# Fitting a minibinder to a basic patch on an F420-dependent oxidoreductase

A surface crowded with arginine and lysine poses an awkward chemical problem: its side chains are long, flexible and well solvated, so a binder must replace the water it strips from them. Here that surface belonged to a TIGR03618 family F420-dependent PPOX class oxidoreductase from the Terrabacteria group, and the binder was an 89-residue helical protein.

Target: MAYSAALEAFLAEPRNVMVAGIRKDGRPHLSPNWFFWDGERFYVSTTRKRVKYAIFRRDPRAELVVDDATGYRYVRVPATTEIREDVGANVSLFRAIREKHGRATPPDDQLAADLLADDRVLLVFTPTAPSSSWTSVGLT

Starting binder: SDADDDIALLIDAALNIAERYQNIAKTKGDEADKQRKFAILKSQFDAQRAQLIQRARELGMDVDEVLERLKSAAKSGYDDATVRFFFGL

Folding the sequences together gives this model.
């Protein structure tokens, strides 16, 4: 019970998360991503060829911003990152990300095969502070 | 390492554009709106490729090898239709 119904509704909308990580030289790297929030963690699909994969392999510290594209409504979440490489074991989360954003998905076996062929991994962001302490603007 | 960082970031920016194209292409939606978005993404990708070429030249790198890195990375992460859209075949 560390978040409000308004925050849940906001995170359930098919909007991007801006994911910030720490580059090797200490500069920030930001990228827009589709995501799924399950009430506990944020989930993002990526490939091993993307810079964000290399970044989070090296340094798990992350900052997330979800906004409504206007900047008047947003939430900022400090997080730590785990990378899940077993796409078959996580197929339901990959499906949840895609279906939230309106992309159809095949049955589990085919989806897992497609994810493997695309060199996909799952980035898992666990908030490092309760949602009552996140920056939350315009969400009432 | 700075040279690799710069090239890697420019390649990644182009790959982000390819990711967005593929997601839009596989999402139901108004076809006219999709075509407008595809035209924007193509223009953005072409600009990223041009920046990549310019930066590779500034760094004294083999432009053909750098462009092959971009194409190879796109092929490993995105479907044939997406790759054909941006690399033209």
């Amino acid at each position: 019970m560390a978040y409000s119904a308004a925050l849940e509704a906001f995170l359930a909308e098919p909007r991007n998360v801006m994911v910030a990580g720490i580059r090797k030289d200490g500069r920030p790297h930001l990228s827009p991503n589709w995501f799924f929030w399950d009430g506990e963690r944020f989930y993002v699909s990526t490939t091993r060829k993307r810079v964000k994969y290399a970044i989070f392999r090296r340094d798990p510290r992350a900052e997330l911003v979800v906004d409504d594209a206007t900047g008047y409504r947003y939430v900022r979440v400090p997080a730590t990152t785990e990378i899940r490489e077993d796409v078959g074991a996580n197929v339901s989360l990959f499906r949840a990300i895609r279906e939230k954003h309106g992309r159809a998905t095949p049955p589990d076996d085919q989806l897992a095969a497609d994810l493997l062929a695309d060199d996909r991994v799952l980035l898992v962001f666990t908030p490092t502070a309760p949602s009552s302490s996140w920056t939350s603007v315009g969400l009432t | 390492s700075d040279a690799d960082d710069d090239i890697a970031l420019l390649i990644d920016a182009a790959l982000n554009i390819a990711e967005r194209y593929q997601n839009i292409a596989k999402t139901k939606g108004d076809e006219a709106d999709k075509q407008r978005k595809f035209a924007i993404l193509k223009s953005q990708f072409d600009a990223q490729r041009a920046q990549l070429i310019q930066r590779a030249r500034e760094l004294g790198m083999d432009v053909d090898e750098v462009l092959e890195r971009l194409k190879s990375a796109a092929k490993s992460g995105y479907d044939d239709a997406t790759v054909r859209f941006f690399f033209g075949l």

All structures and outcomes below were predicted by a model, not measured in experiments.

The starting binder docked through helix 1. Its L9, D12, L15 and E19 met target R50, V51 and R120, while its N23, K26 and T27 met target W34, G102 and R103. Each mutant was built on the running best and compared with it, and mutations always refer to the binder.

## 1. N23V/Y78K

N23 lay against target W34 and hydrogen-bonded to R103, while loop residue Y78 grazed target R50 and R120. The mutant ranked far worse and could not be placed reliably. Valine cannot make that side-chain hydrogen bond, and lysine brought positive charge toward arginines, so either could have been responsible.

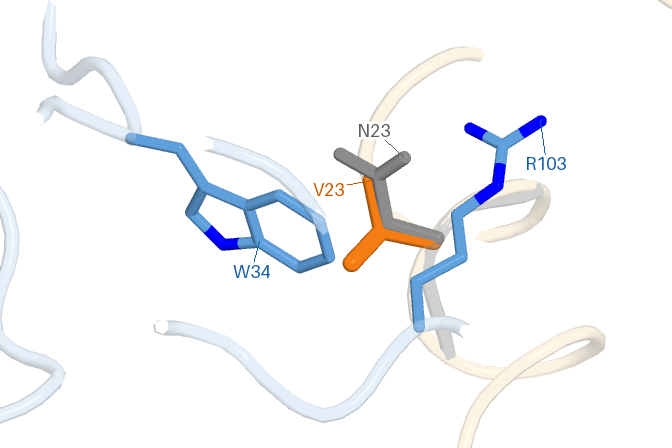
N23V overlaid on the earlier pose near target W34 and R103, with the old side chain gray, the new one orange and target residues blue. The close-ups each come from a single predicted structure, whose polar contacts are dashed; the text counts only contacts that most of the models share.

## 2. K26E/K75A

K26, on helix 1, rested against target R103 despite their like charges; K75, on helix 3, had no lasting contact. Predicted affinity was higher, and this became the running best. E26 formed a salt bridge with R103 and a backbone hydrogen bond with target A104, while A75 stayed clear. Turning repulsion into attraction probably explained the gain, although K26E was not tested alone.

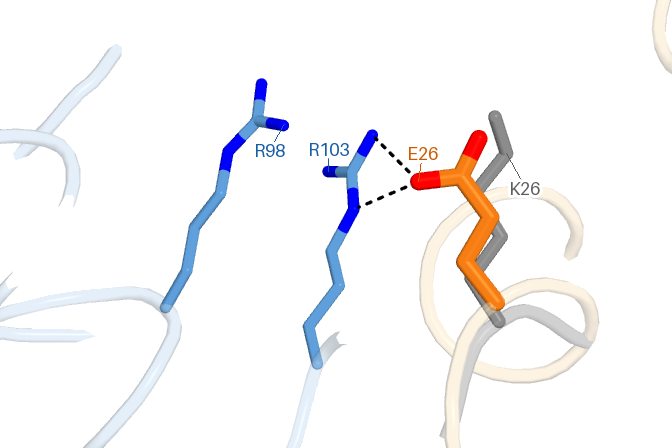
K26E with target R98 and R103.

## 3. N23H/S76V

N23 bridged target W34 and R103, and S76, on helix 3, skimmed target K49 and the A117–D119 stretch. The pair was predicted to bind much worse. H23 still met W34 but lost the hydrogen bond to R103, V76 remained peripheral, and binder T27 left target G102. The ring may have fitted less well than the amide, though valine's share was unknown.

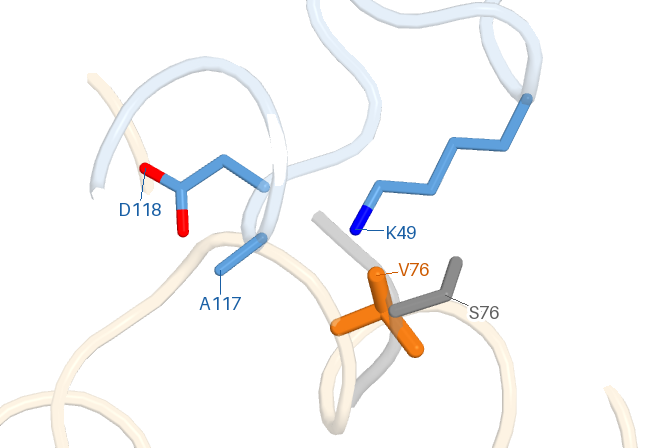
S76V with target K49, A117 and D118.

## 4. L9H/L15F

These helix 1 leucines covered target V51 and R50, respectively. The mutant was far inferior by the score. H9 kept V51 and reached target R23, and F15 still lay against R50, so lost contacts did not explain the drop. Rigid rings may have suited these surfaces less well than leucines.

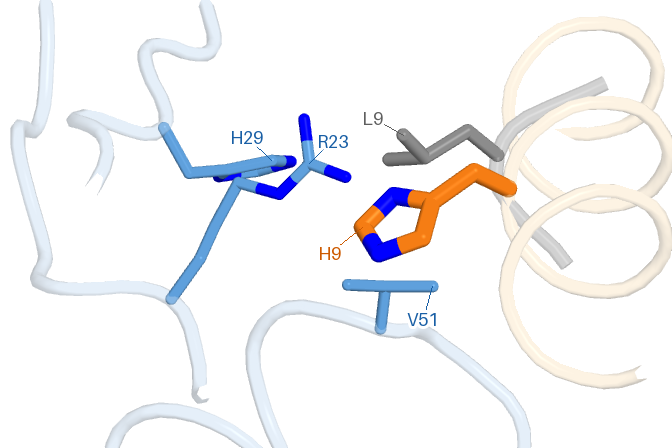
L9H with target R23, H29 and V51.

## 5. A8V

A8, on helix 1, only brushed target V51. Predicted affinity was about the same, and the running best stayed. V8 came no closer to real packing, suggesting that this position lay at the rim. Binder E19 lost its salt bridge to target R50, without evident cost.

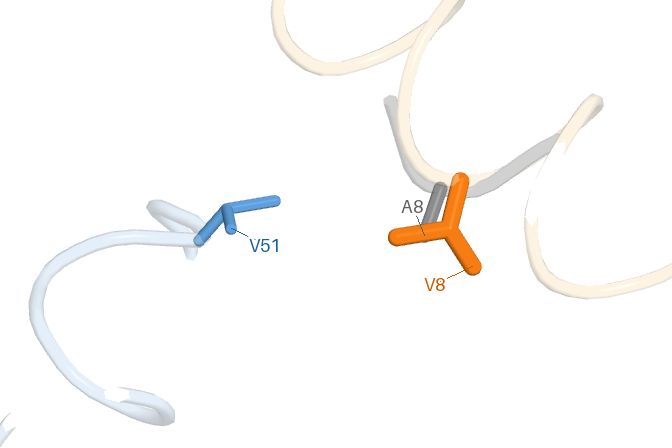
A8V with target V51.

## 6. D12Q

D12 nestled against target R50 and V51, forming a salt bridge with the arginine and a hydrogen bond with the valine's backbone. The mutation was expected to reduce affinity sharply, and no trustworthy pose emerged. Glutamine is neutral and longer, so it probably gave up both the charge and the reach that suited this loop-to-helix junction.

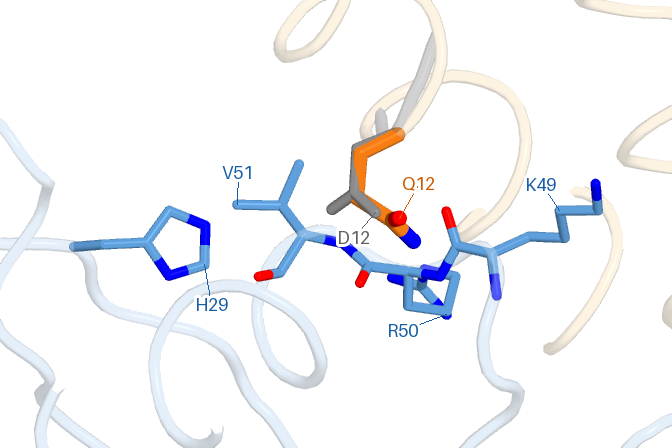
D12Q overlaid on the earlier pose near target H29, K49, R50 and V51.

## 7. D6E/A81R

Neither D6, on helix 1, nor A81, on helix 4, touched the target consistently. The mutant ranked better and became the running best. The new side chains also stayed off the target, so contacts offered no explanation. An effect on the binder's own helices was possible.

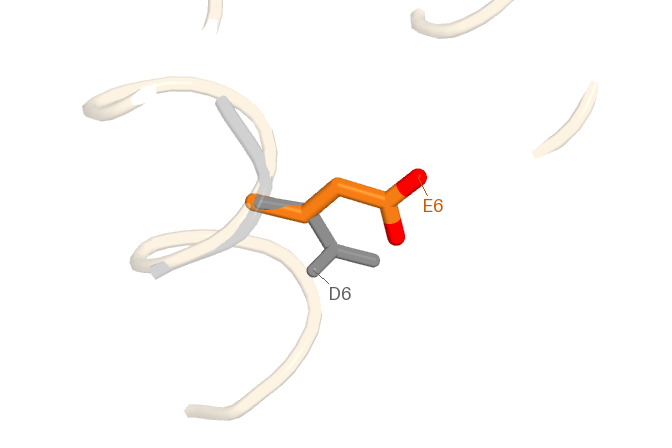
D6E, with no target residue close enough to draw.

## 8. D5P/E19Q

On helix 1, D5 formed a salt bridge with target K24, and E19 paired with target R50 and R120. Predicted affinity was far lower, with no dependable binding mode. Both mutations removed a carboxylate facing basic residues, and proline may also have disturbed the helix.

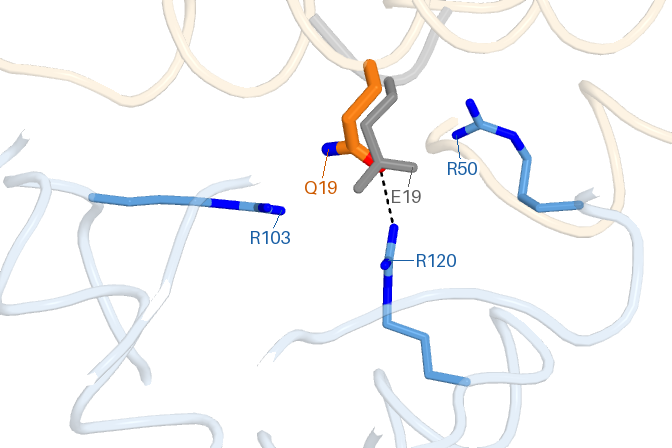
E19Q with target R50, R103 and R120.

## 9. D12H/N16K

D12 gripped target R50 and the V51 backbone, and N16, a turn along, lightly touched R50. The mutant was predicted to bind far worse, and its position was uncertain. Losing the aspartate was probably enough, given mutant 6, but a lysine beside R50 may have added repulsion.

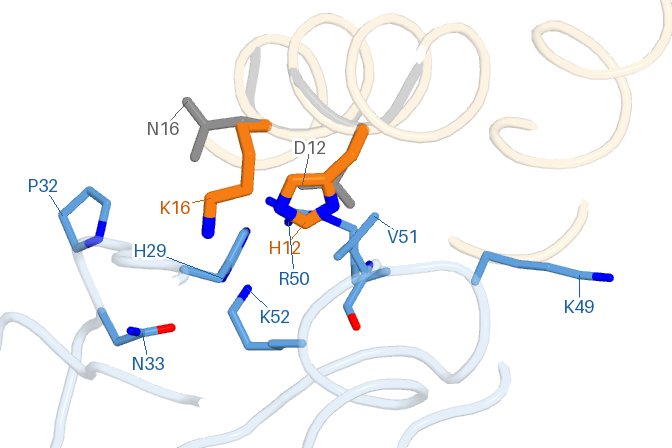
D12H/N16K overlaid on the earlier pose, with nearby target residues including K49, R50, V51 and K52.

## 10. Q22R

Q22, on helix 1, hydrogen-bonded to target D118. Arginine was inferior by the score. It made a salt bridge with D118 but also approached target R103 and R120, and binder E19 lost its bridge to target R50. The surrounding positive charge apparently outweighed the new ion pair.

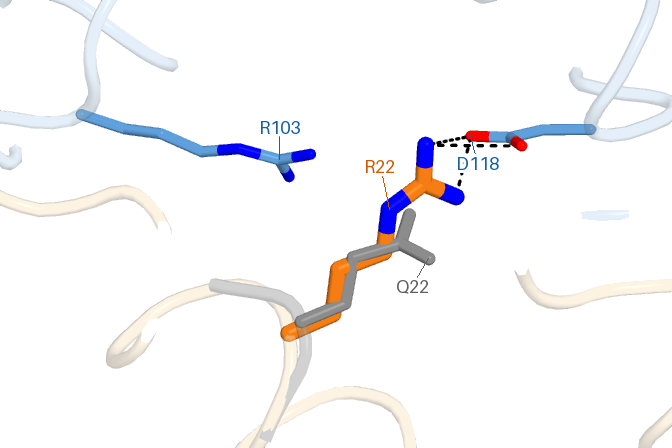
Q22R with target R103 and D118.

## 11. L15K/E26V

L15 leaned on target R50, while E26 engaged target R103 and A104. Together the mutations were expected to reduce affinity greatly, and the complex was no longer modelled with confidence. One put a cation beside an arginine and the other removed an arginine's counter-charge; either was a plausible cause.

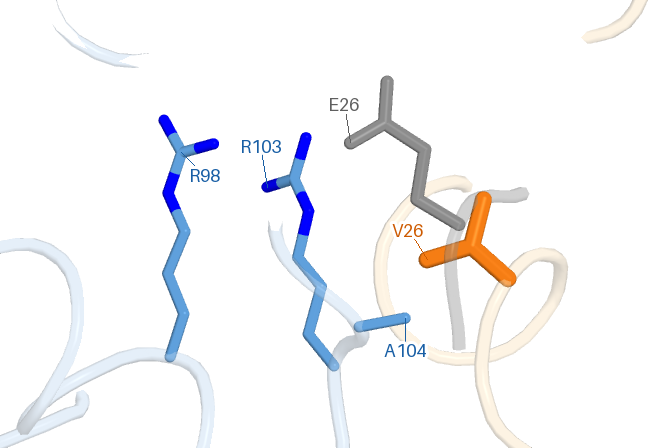
E26V with target R98, R103 and A104.

## 12. Q54E

Q54, on helix 2, had no persistent target contact. The mutant ranked about level and was not kept. E54 made no contact either, suggesting that negative charge did little this far from the basic patch.

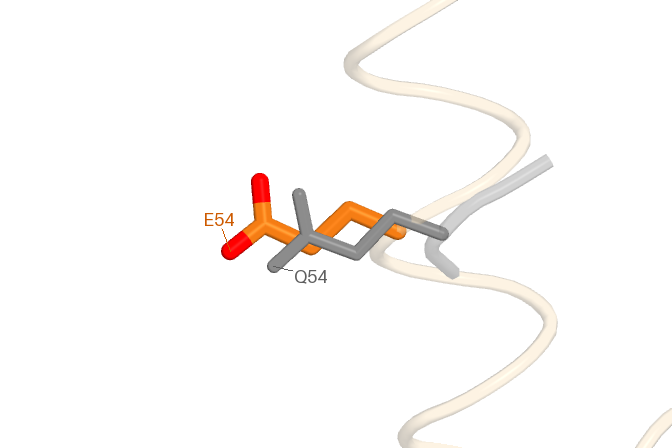
Q54E, with no target residue close enough to draw.

## 13. E19A/Y78R

E19 bridged target R50 and R120, and Y78 hovered at the edge of target T47, R50, D118 and R120. Predicted affinity barely changed, so the running best stood.

The interface had nevertheless shifted. A19 only grazed R50, while R78 lay against target D114 and formed a salt bridge with D118, despite nearby R103. Binder A75, S76 and G77 gained hydrogen bonds to target K49, D118 and A117, respectively. Binder D12 lost its packing against R50, and Q22 its bond to D118. The new contacts plausibly offset the losses, so E19 was dispensable in at least this setting.

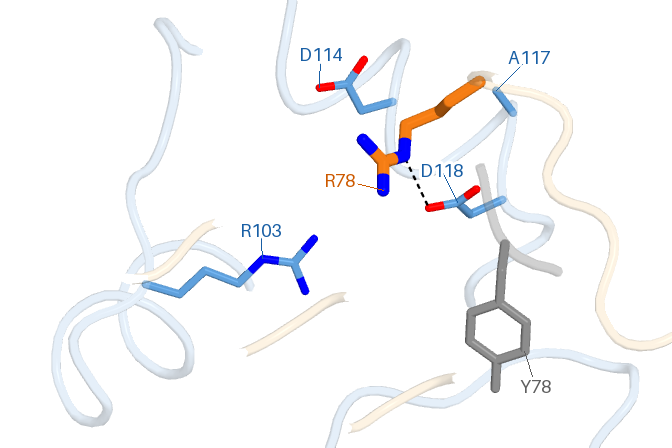
Y78R with target R103, D114, A117 and D118, with the old binder overlaid on the new pose.

## 14. L15N/E19R

L15 and E19 both met target R50, and E19 also paired with target R120. This mutant ranked far worse and lacked a credible pose. Charge reversal between arginines was a likely culprit, though asparagine also removed nonpolar cover from R50.

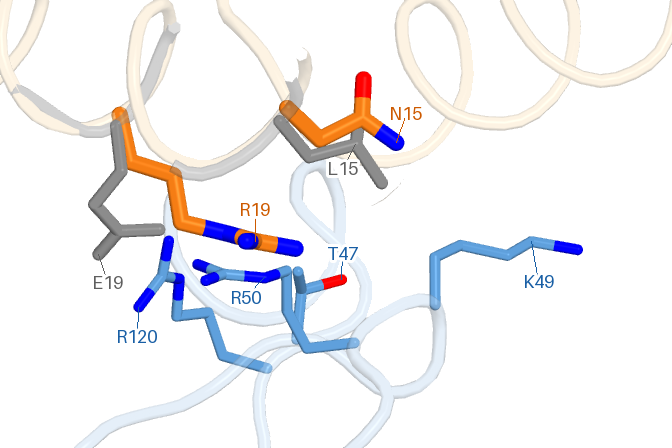
L15N/E19R overlaid on the earlier pose near target T47, K49, R50 and R120.

## 15. L15R/G77N

L15 sat against target R50, and G77, at the end of helix 3, was just within reach of target T47, D118 and R120. Predicted affinity fell steeply. R15 pressed against target K49 and R50, placing like charges together. N77 met D118, while binder Q22 lost its hydrogen bond there. Repulsion, crowding or both may have been at work.

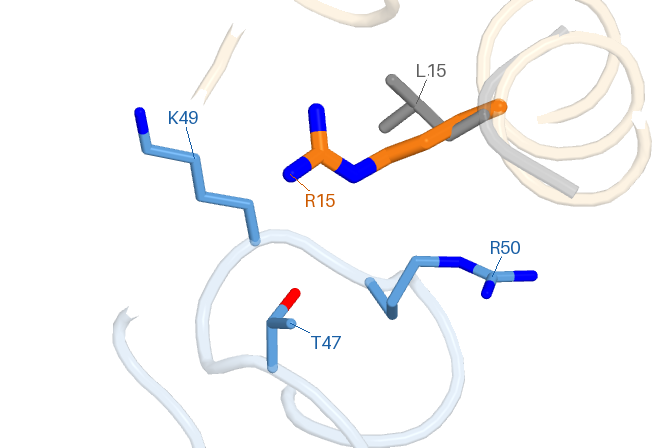
L15R with target T47, K49 and R50.

## 16. D79N

Loop residue D79 made glancing contact with target D118. The mutant was superior by the score and became the running best. N79 remained marginal, but binder Y78 now settled against target T47. Removing a negative charge near D118 probably eased repulsion and let the loop sit more snugly.

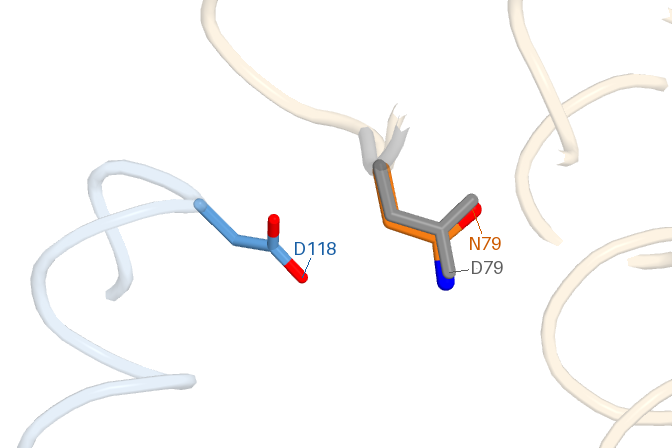
D79N with target D118.

## 17. D12N/Y78L

D12 held target R50 and V51, while Y78 now rested on target T47 and hydrogen-bonded to R50. The mutant was predicted to bind much worse, with no reliable placement. Asparagine preserves aspartate's size, hinting that charge mattered at position 12, but leucine's inability to replace the tyrosine hydrogen bond confounded that reading.

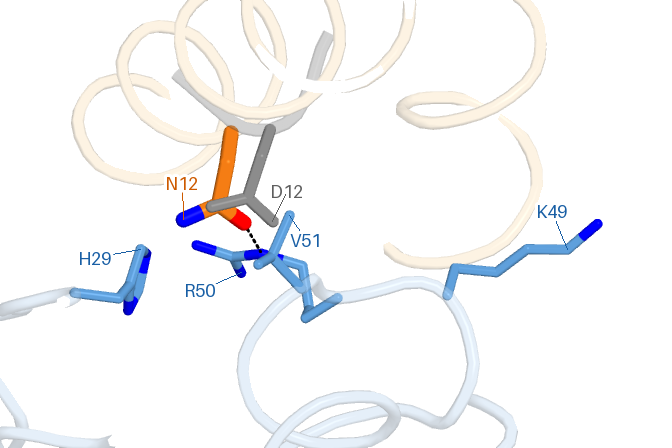
D12N overlaid on the earlier pose near target H29, K49, R50 and V51.

## 18. L9Y/S76M

L9 covered target V51, and S76 lay against target K49. The mutant ranked worse. Y9 kept V51, reached target H29 and hydrogen-bonded to target R23, and M76 retained K49, but binder Y78 lost target T47. The larger side chains may have nudged the binder from its better fit.

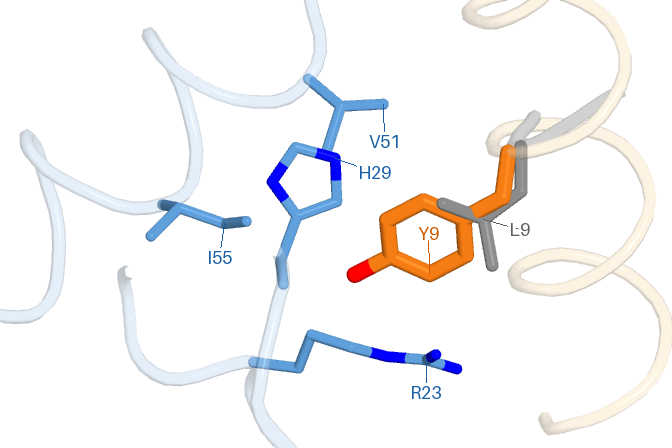
L9Y with target R23, H29, V51 and I55.

## The overall best design

Mutant 16 was the best, carrying D6E/K26E/K75A/D79N/A81R. It ranked far better than the start, and its interface was predicted with confidence.

Final binder: SDADDEIALLIDAALNIAERYQNIAETKGDEADKQRKFAILKSQFDAQRAQLIQRARELGMDVDEVLERLKSAAASGYNDRTVRFFFGL

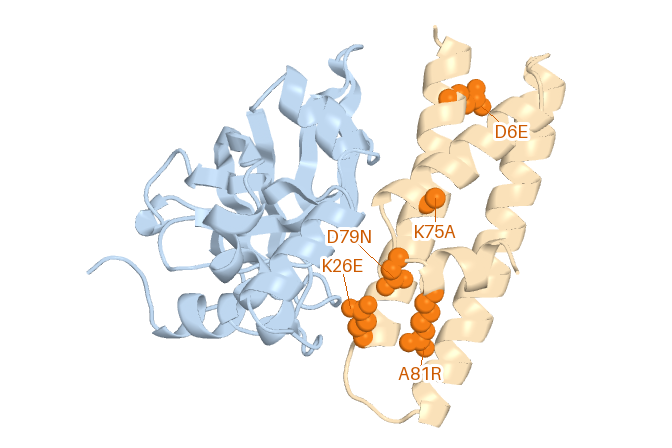
The final complex, with the target pale blue, the binder pale orange and side chains that differ from the start as orange spheres.

## What this target wants

The predictions favored a helix presenting acids directly to the target's arginines. Binder D12, against target R50 and the V51 backbone, had the clearest support: every mutant replacing it lost a reliable pose. E26 suited target R103, and E19 suited R50 and R120, although a rearranged interface tolerated alanine at 19.

Around these, the predictions favored leucines at binder positions 9 and 15, over target V51 and R50, and neutral amides at 22 and 23, facing target D118 and W34/R103. Much of this evidence came from paired mutations. A second patch used binder A73 and S76 against target K49, Y78 against T47 and R50, and neutral N79 near D118.

The predictions argued against cations on the binding face of helix 1, an acid at binder position 79, and rings in place of the leucines. Extra contacts alone were no guarantee of higher predicted affinity; the neighboring charges mattered too.